Client: This site mixes arginines, which need charged or hydrogen-bonding partners, with exposed leucines and a phenylalanine, which favor a nonpolar cover. How does one small binder serve both? The target is a bacterial DUF433 domain-containing protein.

Target: MTLIIVAESAPLQANEDGVILVGKTRVTLDTVVAVFHQGATAEEITYRYPSLNLADVYATIAFYLKHQSEVDAYLQKRRQQSQEIRKMNQGRFDPQGLRDRLLSRRTEQEVC

Starting 77-residue minibinder: SDKVIDKVVETLKEEYELSEDRANDMKEGIEEDAEEADDPAEAIRYYLFNSEYAENLIYSKKTNEKLIDIIEKIINQ

Here is the predicted structure of the unmutated complex.
């Protein structure tokens, strides 16, 4: 029996919001790339995100390495979108007193 | 009130398939903010919607509303 070599798609699918997820999980391409850049191996990534298959993590890293400019552009756009949502939530759920207390406390502690 | 933080953390750990380490990071972040909050619900909302922790949980308007629904159900029990 002869091994047959076929092209396989990366295990990356955009959801209805255009966010790329790994395999059939809720783990984003963003997460895998970020943790990879922190120096994690595919095995460490799978340990941190147990819903992932190891093969899918390796395939995701390989795809990123082959398409770095395109993936980096996608991730920059995703960071911008995430910041916009976070800004909206700050106006919606941030009681004025708590936000000011936390920001002031963190600044004072850093001076020490 | 300490139980509400635990309930949120466990619910989100299951819903978003978080590792134990990530769930512990979330719990610690909420507890740190709770030191300055009037109640645990205030700290939960502030941490999840104003920190970088939620980056993977809130990546679209739809996932933002889903997270809000989950959190509000727990807080309002």
């Amino acid at each position: 029996m002869t091994l047959i070599i076929v092209a396989e798609s990366a295990p990356l699918q955009a959801n209805e919001d255009g966010v790329i997820l790994v395999g059939k999980t809720r783990v984003t391409l963003d997460t895998v790339v970020a943790v990879f850049h922190q120096g994690a191996t595919a095995e460490e990534i799978t340990y941190r995100y147990p819903s992932l298959n190891l093969a899918d993590v390796y395939a995701t890293i390989a795809f990123y390495l082959k398409h770095q400019s395109e993936v980096d552009a996608y991730l920059q756009k995703r960071r911008q979108q995430s910041q916009e949502i976070r800004k909206m939530n700050q106006g919606r759920f941030d009681p004025q007193g708590l936000r000011d207390r936390l920001l002031s406390r963190r600044t004072e502690q850093e001076v020490c | 009130s300490d139980k509400v933080i635990d309930k949120v953390v466990e619910t989100l750990k299951e819903e978003y398939e978080l590792s134990e380490d990530r769930a512990n990071d979330m719990k610690e972040g909420i507890e740190e903010d709770a030191e300055e909050a009037d109640d645990p619900a205030e700290a939960i909302r502030y941490y999840l919607f104003n920190s970088e922790y939620a980056e993977n949980l809130i990546y679209s308007k739809k996932t933002n509303e889903k997270l809000i629904d989950i959190i509000e159900k727990i807080i309002n029990q």

Consultant: The structures and binding effects here are all computed, not measured. We compare each mutant with the best design so far. Mutated positions belong to the binder, and the partners they touch belong to the target.

Client: F49 rests against target N89 and F93, and K62 forms a salt bridge with target E16. Is F49Q/K62E a neutral change?

Consultant: No, it's predicted to be detrimental, with no reliable pose. Losing an aromatic contact and putting an acid near E16 could each contribute.

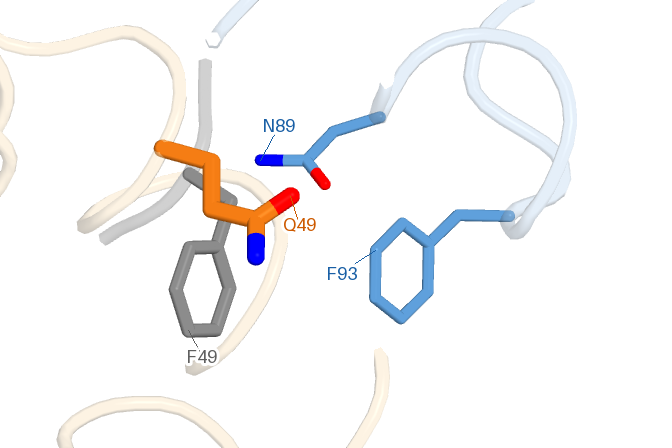
F49Q beside target N89 and F93, with the old side chain gray, the new one orange and target residues blue. These views use one predicted model apiece and draw its polar contacts as dashes; only those that persist from model to model count as bonds in the text.

Client: E42 lies against P95 and L98, S60 hydrogen-bonds to D17, K61 grazes I85, and I68 meets F93. Would E42M/S60A/K61R/I68E hurt binding?

Consultant: Yes, it's predicted to hurt, and the binder's placement is uncertain. Alanine lacks serine's hydroxyl, and glutamate is probably a poor cover for F93.

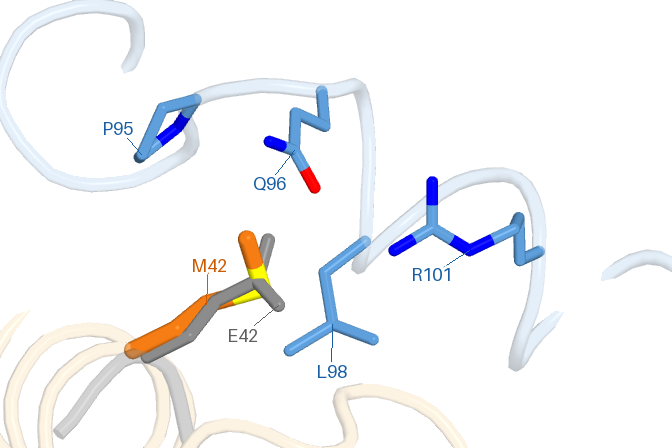
E42M with target P95, L98 and R101.

Client: E36 pairs with R105, Y46 covers L98, R99 and L102, Y59 touches V19 and T28, and K62 pairs with E16. Identify the impact of E36L/Y46H/Y59H/K62Y.

Consultant: Predicted binding strength decreases, and no dependable pose emerges. Removing salt-bridging charges while shrinking the tyrosines may cost too much.

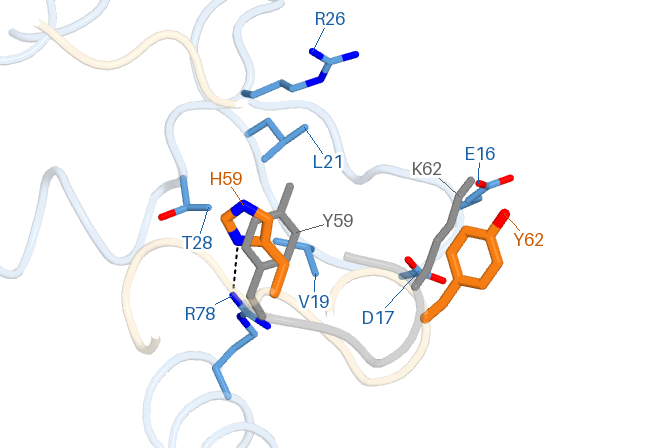
Y59H and K62Y with target E16, V19 and T28.

Client: Loop residues D38 and E52 only brush R101 and R86, respectively. Summarise the consequence of D38H/E52R.

Consultant: Essentially unaltered binding is predicted, so we keep the starting design. H38 finds no lasting partner. R52 reaches target E110 but also nears the positive R79, which may offset the gain.

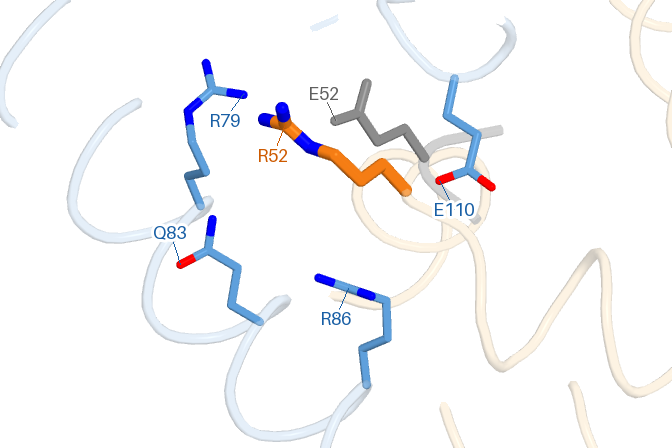
E52R with target R79, R86 and E110.

Client: S19 hydrogen-bonds to R48's backbone, S51 skims R86, and I58 and N64 touch I85, with N64 also hydrogen-bonding to N89. What does S19D/S51T/I58P/N64Y do to affinity?

Consultant: Lowers it, by prediction, leaving no trustworthy pose. Tyrosine may fit poorly in place of the small amide, or proline may distort the loop.

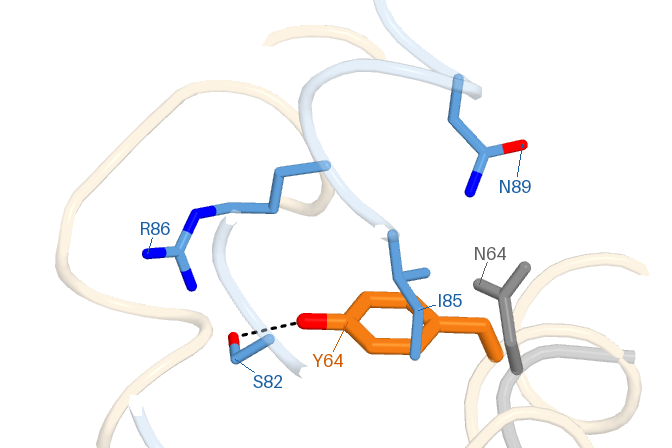
N64Y with target I85 and N89.

Client: Y46 lies over L98, R99 and L102, and F49 over N89 and F93. Is Y46L/F49Y neutral?

Consultant: Yes, about neutral in the prediction, and it isn't kept. L46 touches D94, L98 and R99 but leaves L102. Binder Y49 retains phenylalanine's partners and adds a backbone hydrogen bond with N89. Both can still cover nonpolar surface, which probably explains the tolerance.

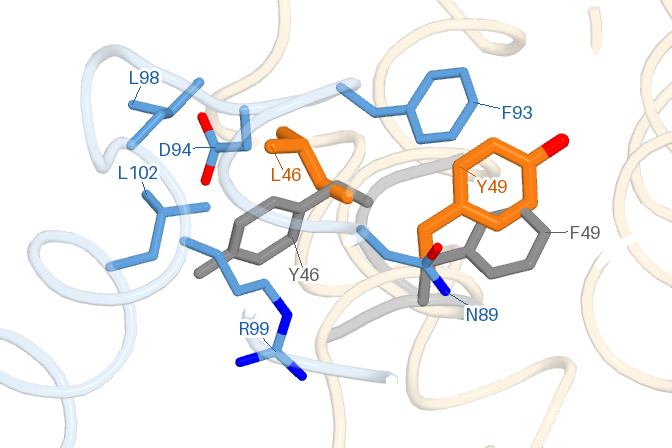
Y46L and F49Y with target N89, F93, L98 and L102.

Client: S19 bonds to R48's backbone, R22 leans on target Y49, E55 barely reaches S82, and Y59 meets V19 and T28. Would S19P/R22L/E55Q/Y59H hurt?

Consultant: No real effect is predicted, though that is doubtful because the pose is unreliable. There are no firm contacts to explain it, and the starting design stays.

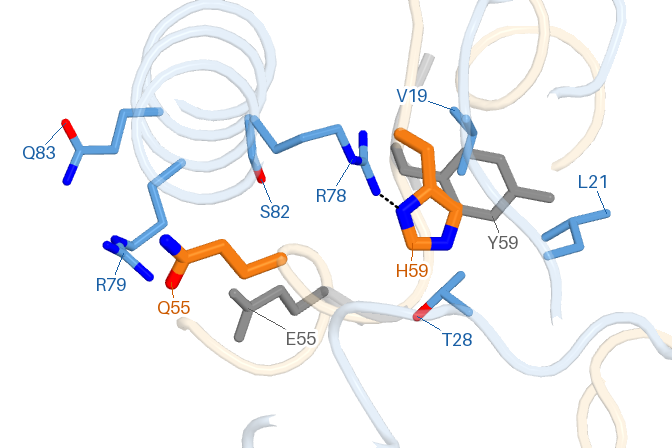
Y59H and E55Q with target V19, T28 and S82.

Client: R22 sits against target Y49, and I58 against I85. Identify the impact of R22E/I58Q.

Consultant: Predicted binding strength increases, making this the best design so far. E22 adds a hydrogen bond to target Y49, while Q58 only grazes S82. Elsewhere, binder E14 gains a backbone hydrogen bond with target R26. A carboxylate suits a tyrosine hydroxyl and this arginine-rich surface, but neither mutation is tested alone.

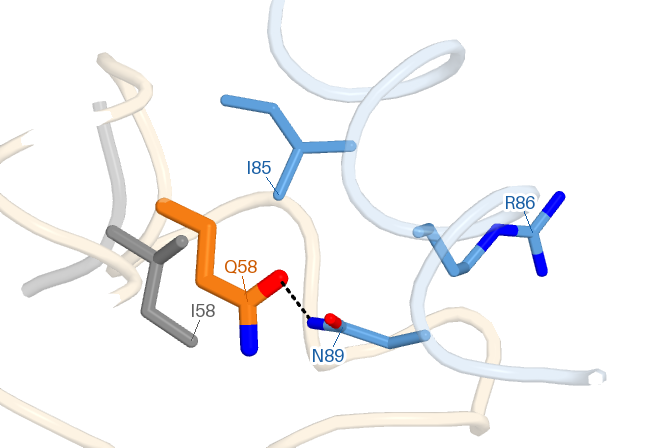
I58Q with target I85, R86 and N89.

Client: Now S19 touches target R48 and Y49, A54 touches R86, and E32 and T63 just brush R105 and D17, respectively. Summarise the consequence of S19Q/E32Q/A54Q/T63N.

Consultant: Reduced binding is predicted. Q19 bonds to R48's backbone and Q54 stays on R86, but N63 has no stable partner. Binder E14 loses its hydrogen bond and E17 its salt bridge with target R26, a plausible cause.

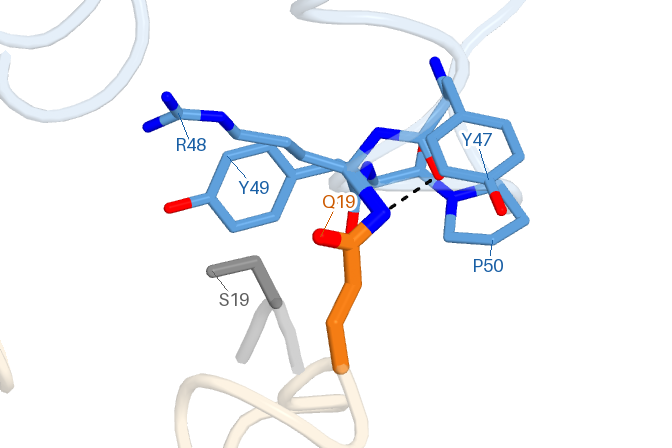
S19Q with target R48 and Y49.

Client: R45 and I68 rest on F93, Y46 spans D94, L98, R99 and L102, and K61 grazes I85. What does R45I/Y46F/K61R/I68Y do to affinity?

Consultant: It's expected to lower it. The binder shifts: Y68 still meets F93, but I45 hardly does, and F46 has no steady contact. The movement may matter more than the missing hydroxyl, since leucine is tolerated at 46 in the earlier mutant.

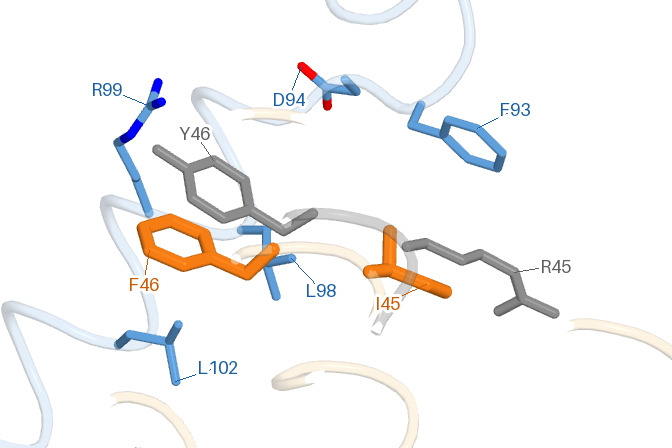
Y46F and R45I with target F93, L98 and L102.

Client: Y46 covers that same patch, and N64 touches I85 and bonds to N89. Is Y46R/N64Y neutral?

Consultant: No, the prediction is detrimental, without a credible pose. Arginine would put positive charge near R99 and the leucines, though N64Y also appears in an earlier weaker mutant.

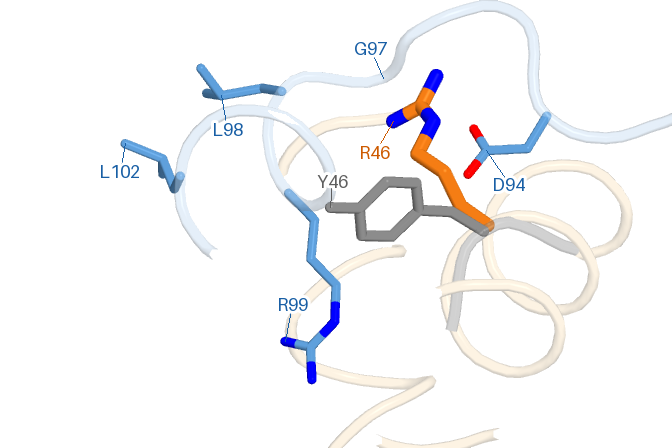
Y46R with target L98, R99 and L102.

Client: E14 and E15 make backbone hydrogen bonds with R26, E22 bonds to target Y49, and E72 skims F93. Would E14W/E15D/E22R/E72Q hurt?

Consultant: Yes, it's predicted to hurt badly, and the pose is uncertain. The binder gives up considerable negative charge, probably unhelpful against so many arginines.

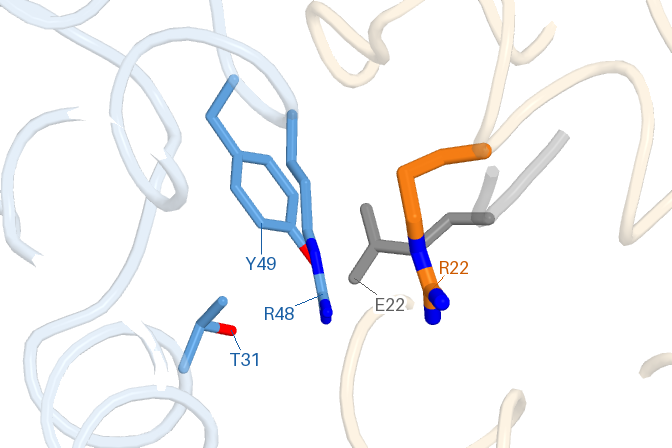
E22R with target T31, R48 and Y49.

Client: Binder E17 forms a salt bridge with R26 and hydrogen-bonds to its backbone and to target S51. S19 lies against target R48 and Y49. Identify the impact of E17H/S19W.

Consultant: Predicted binding strength decreases sharply, with no convincing pose. Histidine is a poor substitute for the carboxylate, and tryptophan may crowd the loop.

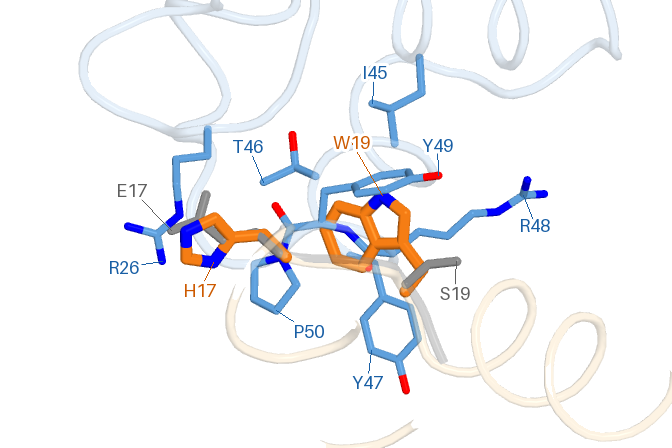
E17H and S19W laid onto the earlier design's pose, with target R26, R48 and Y49.

Client: E22 bonds to target Y49, and E35 pairs with R105. Summarise the consequence of E22D/E35Q.

Consultant: Binding is modelled as roughly unaltered, so neither mutation is kept. The shorter D22 preserves the hydrogen bond. Q35 loses R105, suggesting that this salt bridge is dispensable, perhaps because binder E36 also serves that arginine.

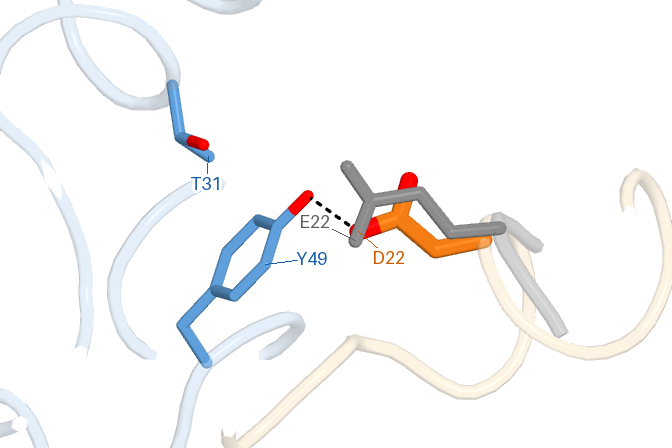
E22D with target T31 and Y49.

Client: F49 touches N89 and F93, N50 contacts Q90, A54 meets R86, and E55 forms a salt bridge with R86. What does F49W/N50V/A54G/E55P do to affinity?

Consultant: Raises it greatly, in the prediction, and this becomes the best design so far. W49 keeps its partners and adds a backbone hydrogen bond with N89, while V50 spreads across N89, Q90 and F93. G54 barely meets R86, but binder P55 and L48 gain backbone hydrogen bonds with it. Fuller nonpolar cover and a reshaped loop probably help, though no single mutation can take the credit.

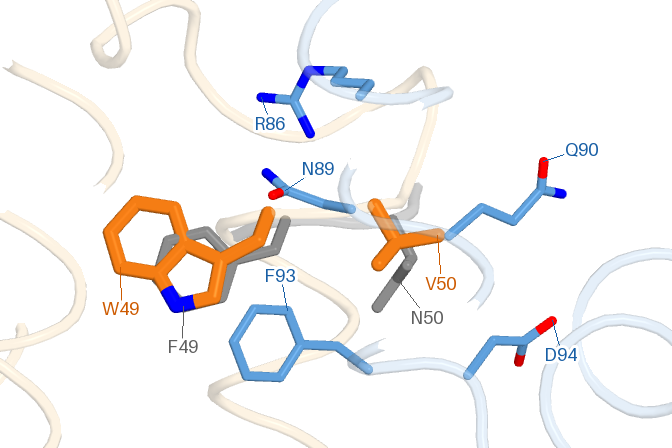
N50V and F49W with target N89, Q90 and F93.

Client: E15 and P55 make backbone hydrogen bonds with R26 and R86, respectively. D33 touches L102, and N56 brushes D30, R78, S82 and R86. Is E15W/D33Y/P55D/N56L neutral?

Consultant: No, it's computed to be detrimental. W15 and Y33 keep their contacts, and L56 has no steady one. D55 bonds to S82 and forms a salt bridge with R86, but binder L48 and S51 lose their backbone bonds with that arginine. Those may be worth more than the charge pair.

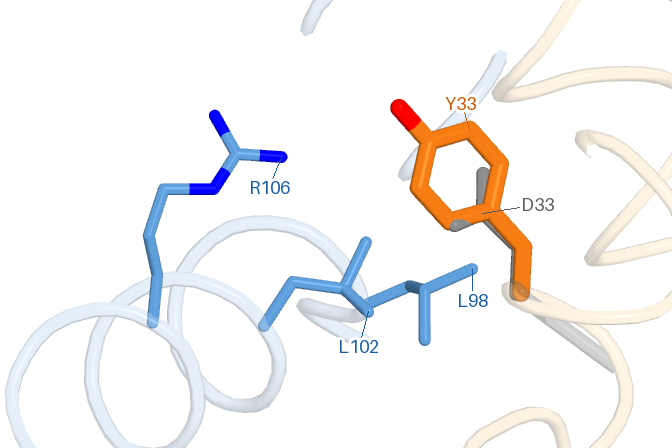
D33Y with target L98, L102 and R106.

Client: V50 lies against N89, Q90 and F93, while N64 touches I85 and bonds to N89. Would V50W/N64R hurt?

Consultant: Yes, a large loss is predicted. The binder moves, W50 misses F93, and R64 only grazes I85 and N89. Binder A37 and E42 also leave L98. The larger side chains probably disrupt a close fit.

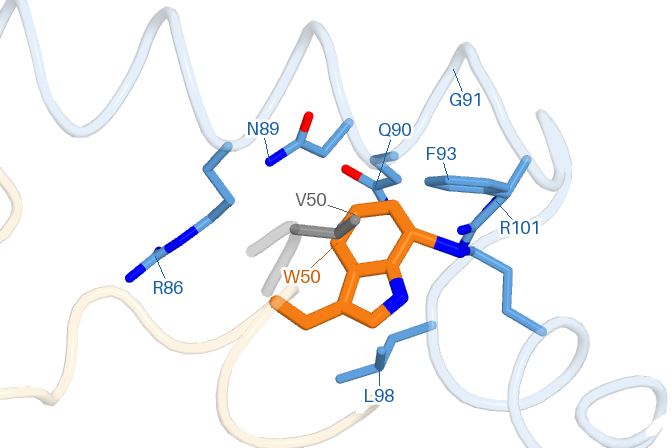
V50W with target N89, Q90 and F93.

Client: S19 touches target Y49, Y46 covers D94, L98, R99 and L102, K61 meets M88, and I68 meets F93. Identify the impact of S19G/Y46R/K61Q/I68K.

Consultant: Predicted binding strength decreases steeply, and the pose shifts. Q61 gains a backbone hydrogen bond with D17, but G19 and R46 barely reach the target, and K68 has no steady partner. Positive charges likely make poor covers for the leucines and F93.

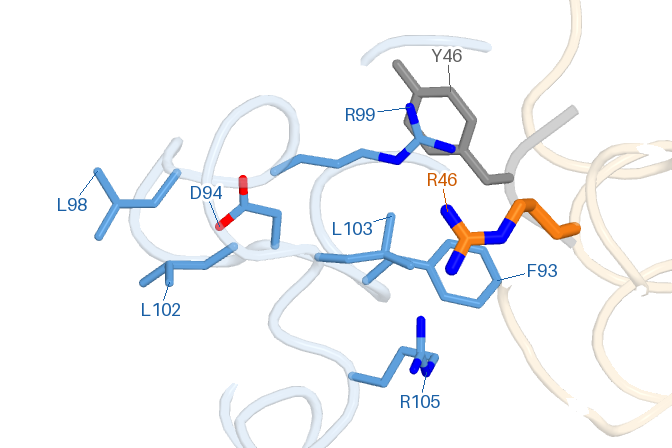
Y46R with target F93, L98, R99 and L102.

Client: Which design is best overall?

Consultant: The one carrying R22E/I58Q and F49W/N50V/A54G/E55P. It has a confidently modelled interface and is predicted to bind far better than the start.

Final design: SDKVIDKVVETLKEEYELSEDEANDMKEGIEEDAEEADDPAEAIRYYLWVSEYGPNLQYSKKTNEKLIDIIEKIINQ

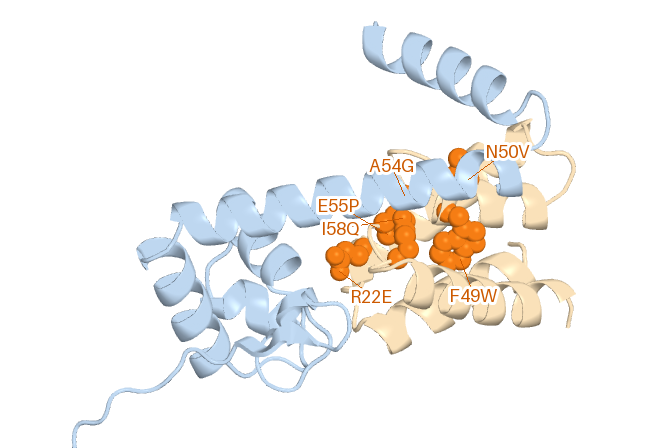
The final complex, with the target pale blue, the binder pale orange and side chains that differ from the start as orange spheres.

Client: So what does this target want from a binder?

Consultant: The predictions favor a nonpolar center with polar and acidic surroundings. Binder W49, V50 and I68 cover target F93, suggesting an aromatic at 49 and compact aliphatic side chains at 50 and 68. Position 46 suits tyrosine, or perhaps leucine, over target L98. Binder N64 offers a small amide to target N89, and the backbone at binder 48, 51 and 55 engages target R86.

Around that center, they favor acids: binder E17 for target R26, E36 for R105, E65 for R92, and glutamate or aspartate at 22 for target Y49.

They disfavor arginine at binder 46, charge at 68, bulky residues at 19, 50 and 64, and giving up the backbone bonds with R86 for a salt bridge. Every mutant combines several mutations, so these preferences remain inferences.